The target is an ABM domain-containing protein from Agaricales.

Target sequence: MGGFEDVPAQTKSGRVITVATLKINPGKEAYFEELITTTKNHALSDKEPGTFTYRTTRVLDKNGKPTGEYIIFEEYAGKAGFQEHAAQPPLQAIMAEKDVIASINLEFADEF

Starting nanobody (VHH), numbered sequentially along the chain: EVQLVESGGGLVQAGGSLRLSCVASGIPFENRLLAWYRQPPGNERDWVATIKGDYTLYADSVKGRFTVSRDNAKNTLYLQMNSLEPEDTATYYCWDNKGNIWGQGTLVTVSS

Computed backbone of the complex, before any changes:
């Protein structure tokens, strides 16, 4: 699984910003939205003190219709916060699904 | 309007202790995600510790030496710093995630 090991050890902002772009297999969107909503609620709960922001979004086409792609905007307390989130059961459950996610791209960013 | 005011910084010998305080006005601290950051002279801002509800997370460099805590009745966030090292020299800031509000900072200088 590429990307997770690329998390930066340090940033100028003191936060690690993650942009995850996901393509979901056709017909699996509603199930994915269920799973990622559970992940979001856990990430924003007190149980993840290293997660600052977790926003789930649907990508839209030119007519404002969902494409089946998703962007997740995330902010963490450095590398440690990212690693804490990555270890949580709701995210692990999503990553164990075989036929839901077609692809994932992770980009790390620093806020200025 | 939320305002955060840090205090308790000063000059201390290596091996010593200090307790920093951050007093909030405008909001109660209960159930908020609050963090301590520090900026060493000439360096970028580093995350130190986060508290969210009853859960805490610490940077590896301070684990076992620093303790973050909160007194909700006083709207005060604390950072107890023990076994201080010259590398802990920095301006320490408290931060409120929800409002994205920073305090003015309090300078800690650890002499060898």
């Amino acid at each position: 699984m590429g990307g997770f090991e690329d998390v930066p050890a340090q940033t100028k902002s003191g936060r690690v910003i993650t942009v995850a772009t996901l393509k979901i297999n056709p017909g699996k969107e509603a199930y994915f939205e269920e799973l990622i909503t559970t992940t979001k609620n856990h990430a924003l709960s007190d149980k993840e003190p290293g997660t600052f922001t977790y926003r789930t979004t649907r990508v839209l086409d030119k007519n404002g219709k969902p494409t089946g792609e998703y962007i997740i905007f995330e902010e963490y307390a450095g590398k440690a916060g990212f690693q804490e989130h990555a270890a949580q059961p709701p995210l692990q459950a999503i990553m164990a699904e075989k036929d839901v996610i077609a692809s994932i791209n992770l980009e790390f960013a620093d806020e200025f | 309007e939320v305002q955060l005011v840090e205090s308790g910084g000063g000059l201390v010998q290596a091996g010593g202790s200090l307790r920093l305080s951050c007093v909030a006005s405008g909001i109660p601290f209960e159930n908020r995600l609050l963090a301590w950051y520090r900026q060493p002279p000439g360096n970028e801002r580093d995350w130190v510790a986060t508290i969210k509800g009853d859960y805490t997370l610490y940077a590896d460099s301070v684990k076992g030496r620093f303790t973050v805590s909160r007194d909700n009745a006083k709207n005060t966030l604390y950072l107890q710093m023990n076994s201080l090292e010259p590398e802990d020299t920095a301006t320490y800031y408290c931060w409120d995630n929800k409002g994205n509000i920073w305090g003015q900072g309090t300078l800690v200088t650890v002499s060898s």

All structures and changes in binding below are predictions, not measurements.

## Variant 1: N100W

The predicted effect of N100W is weaker binding. It puts a bulky aromatic in place of a small amide in the binder's CDR3. Neither version settles into a reliable pose, so no contacts can explain the drop. The starting design remains the parent.

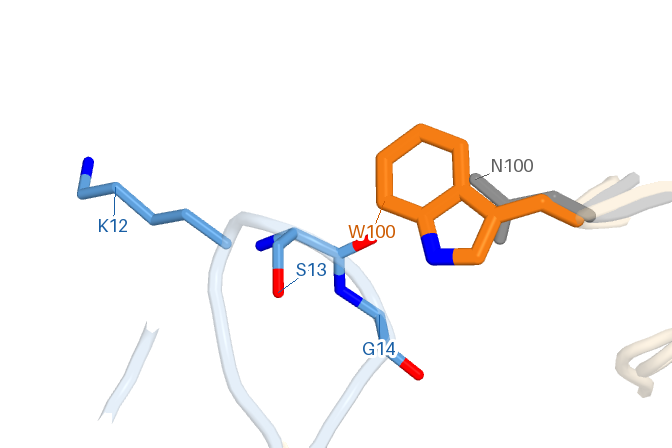
N100W near target Lys12, Ser13 and Gly14, with the old binder laid onto the new pose, the old side chain gray, the new one orange and target residues blue. In every panel, a dashed line is a polar contact in that particular model; the text follows the consensus of the predictions, so the two can differ.

## Variant 2: Y55I/W95Q

Y55I/W95Q is predicted to be a step backward from the parent. The binder loses an aromatic ring from each of CDR2 and CDR3. Its placement stays uncertain, and the effects of the two changes can't be separated.

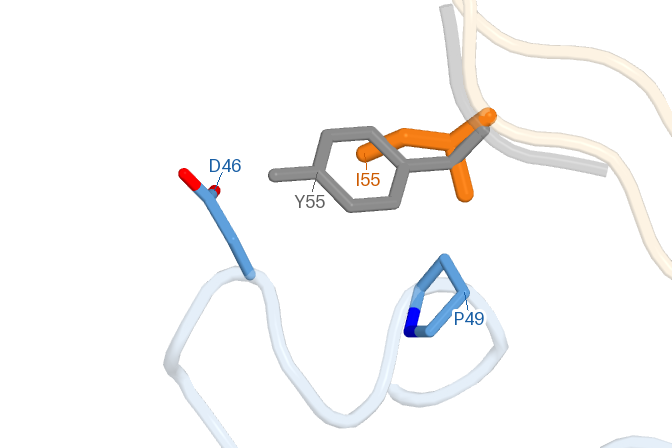
Y55I beside target Asp46 and Pro49, with the old binder laid onto the new pose.

## Variant 3: Y55N

For Y55N, the model expects binding to rise. A defined pose now appears, with the binder's Asn55 hydrogen bonding to the backbone of target Asp46 and resting against Asp46 and Pro49. A short polar side chain probably fits this target loop better than tyrosine does. This becomes the parent.

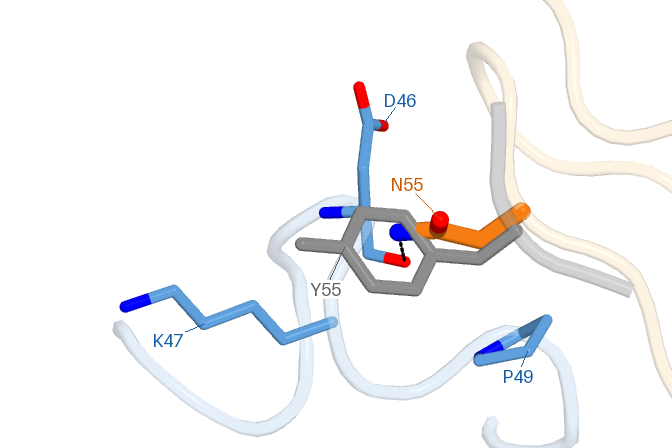
Y55N with target Asp46, Lys47 and Pro49.

## Variant 4: N55S

N55S is predicted to make binding neither stronger nor weaker. Serine keeps the same hydrogen bond and packing, suggesting that being small and polar is what matters here. Elsewhere, binder Tyr37, Arg45 and Asn100 pick up contacts with target Arg15, Ser13 and Glu111 respectively, without a net benefit. The parent keeps Asn55.

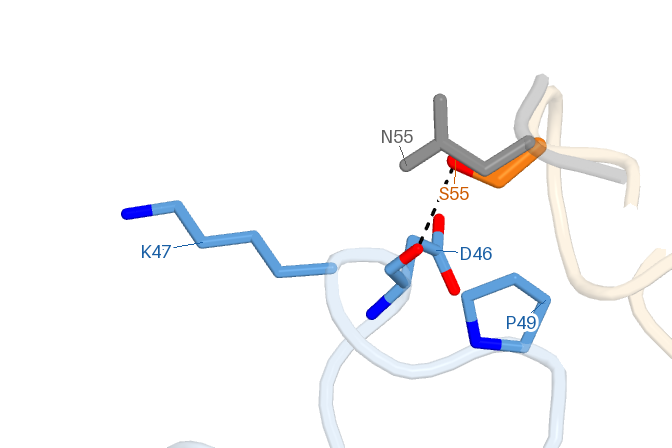
N55S with target Asp46, Lys47 and Pro49.

## Variant 5: L57H/N97F

In predicted binding, L57H/N97F is a large step backward. In the parent, Leu57 in CDR2 lies against target Pro49 and Glu84, while Asn97 in CDR3 hydrogen bonds to the backbone of target Phe52. With rings at both positions, the binder has no dependable pose. Either change could be responsible, and neither is kept.

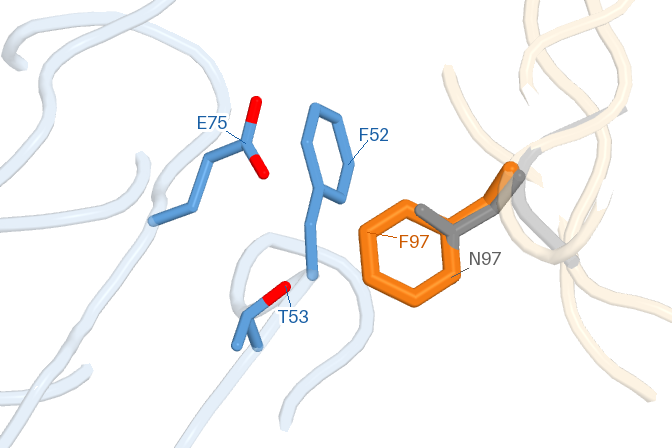
N97F near target Phe52, Thr53 and Glu75, with the variant laid onto the earlier design's pose.

## Variant 6: G99L/N100D

With G99L/N100D, binding is expected to rise. Neither CDR3 position had a lasting target contact, and Leu99 still has none. The binder's Asp100, however, forms a salt bridge with target Arg15, despite sitting near the like-charged target Glu111. That bridge is a plausible source of the gain, though this variant doesn't isolate it. Both changes enter the parent.

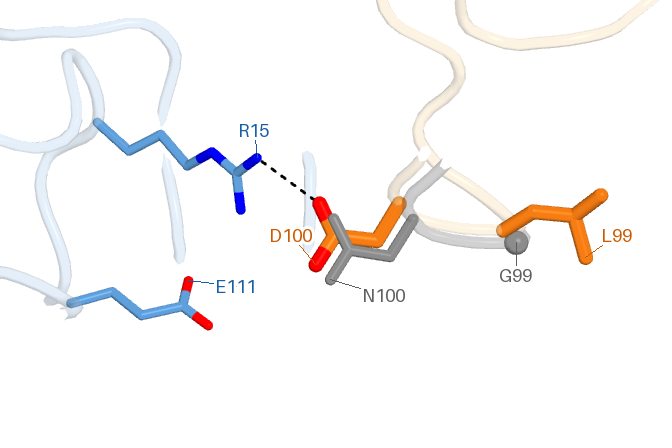
G99L/N100D with target Arg15 and Glu111.

## Variant 7: G53Y/T56F

The computed effect of G53Y/T56F is much weaker binding. In CDR2, Tyr53 leans on target Asp46, which glycine only grazed, while Phe56 just brushes target Pro49, as threonine did. Binder Asn55 loses its packing against Pro49. The added bulk may disturb how the loops meet, and removing glycine may also strain the CDR2 turn. The parent stands.

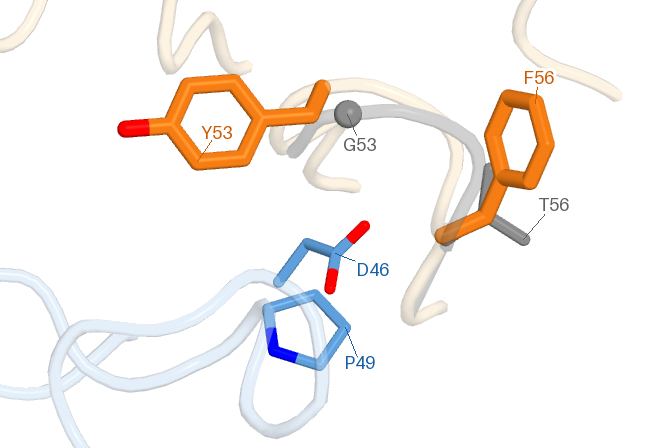
G53Y/T56F with target Asp46 and Pro49.

## Variant 8: L57F

L57F is modelled as a major setback for binding. The binder's leucine fitted against target Pro49 and Glu84, but with phenylalanine the model can't place the binder reliably. Since both are hydrophobic, shape is the likelier problem. A ring may not fit between the target's loop and helix, which could apply to the earlier histidine too. Leu57 stays.

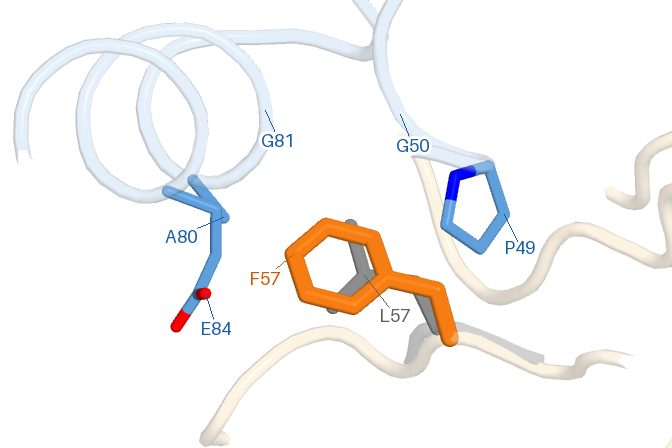
L57F with target Pro49, Gly50, Ala80, Gly81 and Glu84.

## Variant 9: W95E

For W95E, the model expects binding to fall sharply. The parent's Trp95 lies against target Arg15 and Phe52, and the pose becomes uncertain without it. Glutamate could in principle pair with the arginine, but it apparently can't replace the indole's broad surface. Trp95 stays.

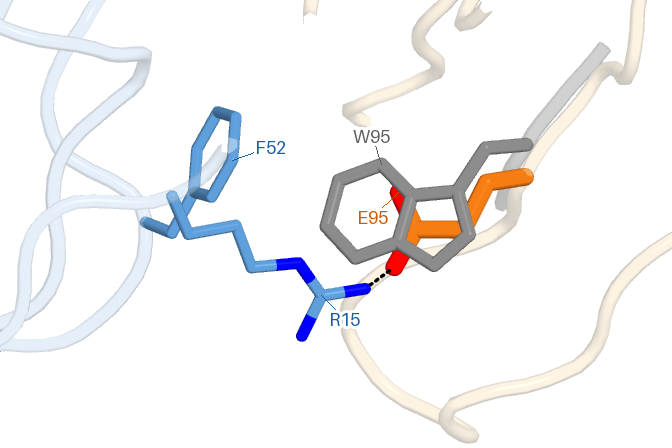
W95E with target Arg15 and Phe52.

## Variant 10: L33I/T50N

L33I/T50N is expected to make binding much weaker. In CDR1, Ile33 touches target Phe52 as leucine did. In CDR2, Asn50 trades threonine's packing on target Pro49 for a hydrogen bond to its backbone and contact with Phe52. Binder Lys52 also loses contact with target Ser45. These contacts don't clearly explain so large a drop, and both changes are discarded.

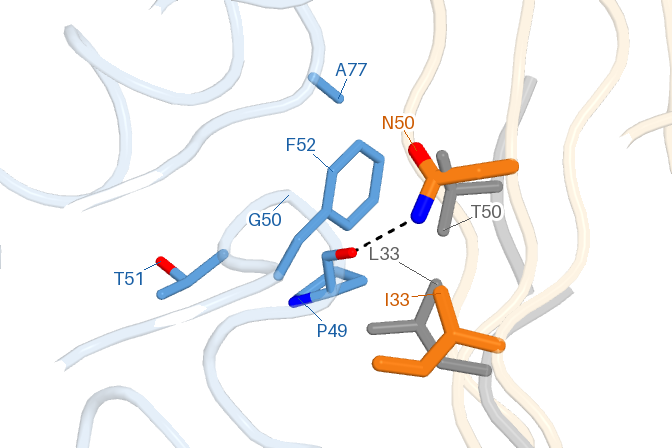
L33I/T50N with target Pro49, Gly50, Thr51, Phe52 and Ala77.

## Variant 11: L33Q

In terms of predicted binding, L33Q is an improvement over the parent. The binder's Gln33 keeps leucine's contact with target Phe52 and adds hydrogen bonds to the backbone of target Pro49 and Thr51. Glutamine seems well suited because its methylenes can pack while its amide reaches exposed backbone. This becomes the parent.

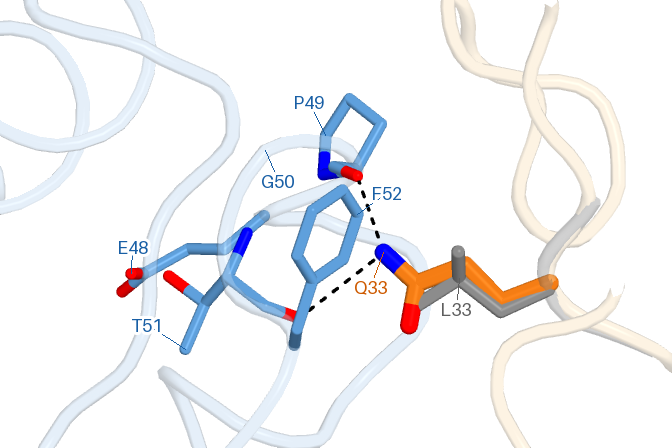
L33Q with target Glu48, Pro49, Gly50, Thr51 and Phe52.

## Variant 12: T50L

With T50L, binding is expected to fall steeply. The parent's Thr50 only skims target Pro49, Phe52 and Ala77, whereas leucine presses against Pro49, Gly50 and Phe52. Meanwhile, binder Lys52 loses its hydrogen bonds to the backbone of target Ala43, Glu48 and Thr51, gaining one to Leu44. The larger side chain probably displaces the lysine, costing more than the new packing returns. Thr50 stays.

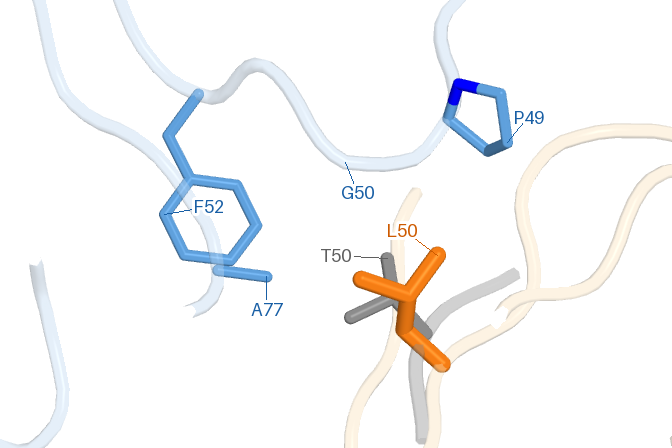
T50L with target Pro49, Gly50, Phe52 and Ala77.

## Variant 13: N97Y

The predicted effect of N97Y is far weaker binding. Like asparagine, the binder's Tyr97 touches target Phe52 and hydrogen bonds to its backbone. It even adds a hydrogen bond to target Thr53, while binder Asn55 regains contact with target Asp46. The contacts don't explain the loss, although both aromatics tried here appear in variants that fare badly. Asn97 stays.

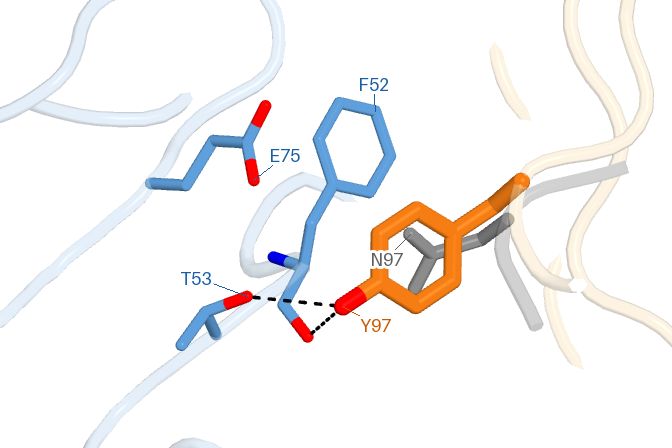
N97Y with target Phe52, Thr53 and Glu75.

## Variant 14: D100T

D100T is predicted to be a step backward. Threonine avoids the like charge of target Glu111, but gives up the salt bridge to target Arg15 and makes no lasting contact of its own. Binder Leu57 also loses touch with target Ala80. Since Leu99 is still present, this supports a contribution from Asp100 itself, which the parent keeps.

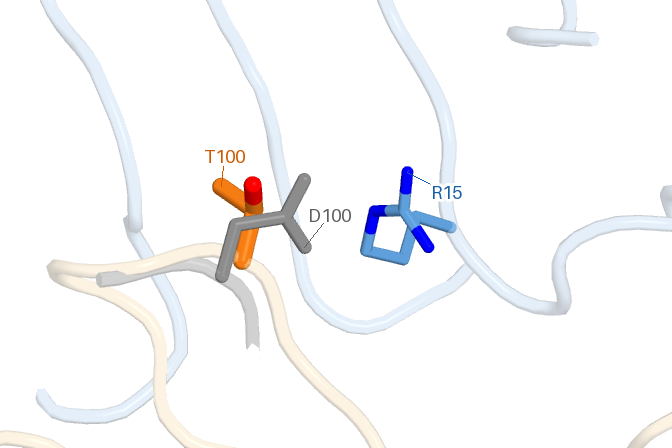
D100T with target Arg15.

## Variant 15: N55D/D100P

For N55D/D100P, the model expects a large fall in binding, and no trustworthy pose remains. The binder's Asp55 brings negative charge toward target Asp46 and, unlike asparagine or serine, can't donate a side-chain hydrogen bond. Pro100 removes the partner for target Arg15 and constrains CDR3. Either could hurt, and the parent is unchanged.

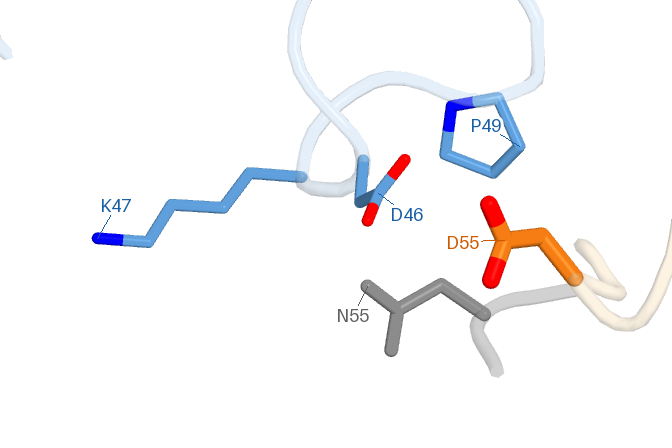
N55D with target Asp46, Lys47 and Pro49.

## Variant 16: K52D

K52D is predicted to make binding much weaker. The parent's Lys52 hydrogen bonds to the backbone of target Ala43, Ser45, Glu48 and Thr51, and lies along Asp46, Glu48 and Pro49. Its positive amino group suits the carbonyls exposed where the target's helix runs into an acidic loop. Aspartate is short and negative, which probably explains why the pose is no longer well defined. Lys52 stays.

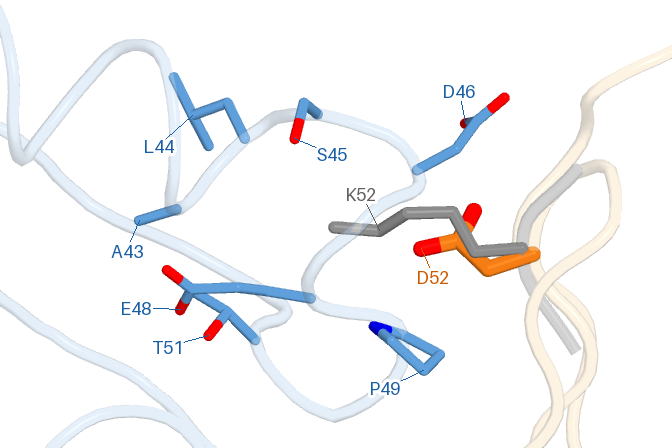
K52D near target Ala43, Leu44, Ser45, Asp46, Glu48, Pro49 and Thr51, with the variant laid onto the earlier design's pose.

## Variant 17: Q33G

In modelled binding, Q33G is a large step backward. Glycine gives up both the hydrogen bonds to target Pro49 and Thr51 and the packing on target Phe52. New contacts from binder Tyr37 to target Arg15 and from binder Asn55 to target Asp46 apparently don't compensate. Gln33 stays.

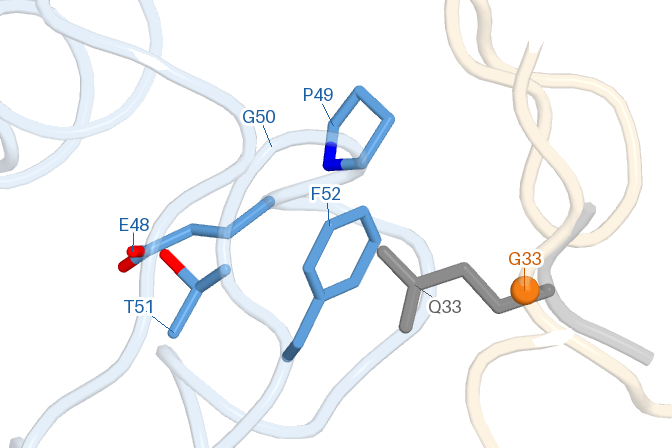
Q33G with target Glu48, Pro49, Gly50, Thr51 and Phe52.

## Variant 18: L57I

For L57I, the model expects binding to hold. The binder's isoleucine keeps leucine's contacts with target Ala80 and Glu84 and also reaches Pro49 and Gly50, with no clear benefit. The site seems to accept either aliphatic shape, and the parent keeps Leu57.

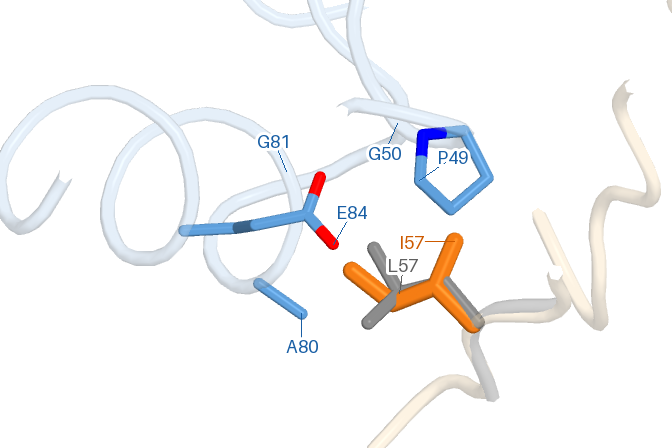
L57I with target Pro49, Gly50, Ala80, Gly81 and Glu84.

The best design overall carries L33Q/Y55N/G99L/N100D. It is predicted to bind far better than the start, with moderate confidence in its interface.

Final sequence: EVQLVESGGGLVQAGGSLRLSCVASGIPFENRQLAWYRQPPGNERDWVATIKGDNTLYADSVKGRFTVSRDNAKNTLYLQMNSLEPEDTATYYCWDNKLDIWGQGTLVTVSS

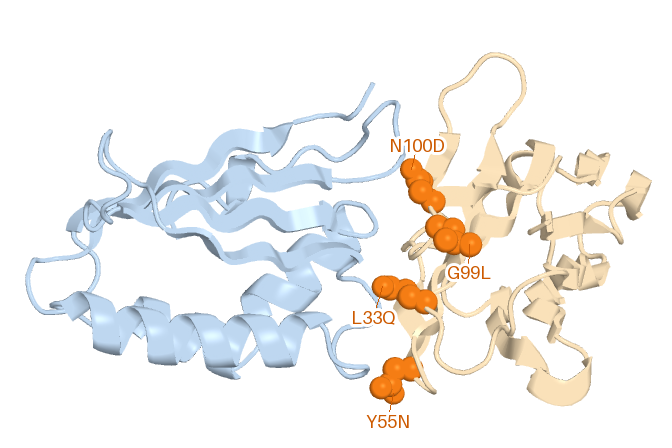
The whole final complex, with the target pale blue, the binder pale orange and side chains that differ from the start as orange spheres.

The predictions favor a binder that hydrogen bonds to the target's exposed backbone from Ala43 through Phe52. On the binder, that means Lys52 reaching into the loop, Gln33 both bonding and packing, a small neutral polar residue at 55 (Asn or Ser), and the compact Asn97 at the Phe52 strand.

Around these, they favor the binder's broad Trp95 against target Phe52, Leu or Ile at 57 against the helix bearing Ala80 and Glu84, and Asp100 opposite target Arg15. Leu99 has no demonstrated role. Binder framework residues Tyr37, Glu44, Asp46 and Trp47 also contact the target, but were never varied.

The changes to avoid are extra bulk at binder position 50, aromatics at 57 or 97, an acid at 52 or 95, and loss of the side chain at 33. Rings at 53 and 56 and an acid at 55 are also suspect, though they were tried only in paired changes. Added contacts alone don't ensure better predicted binding, especially when they come at the expense of the hydrogen bonds from the binder's Lys52.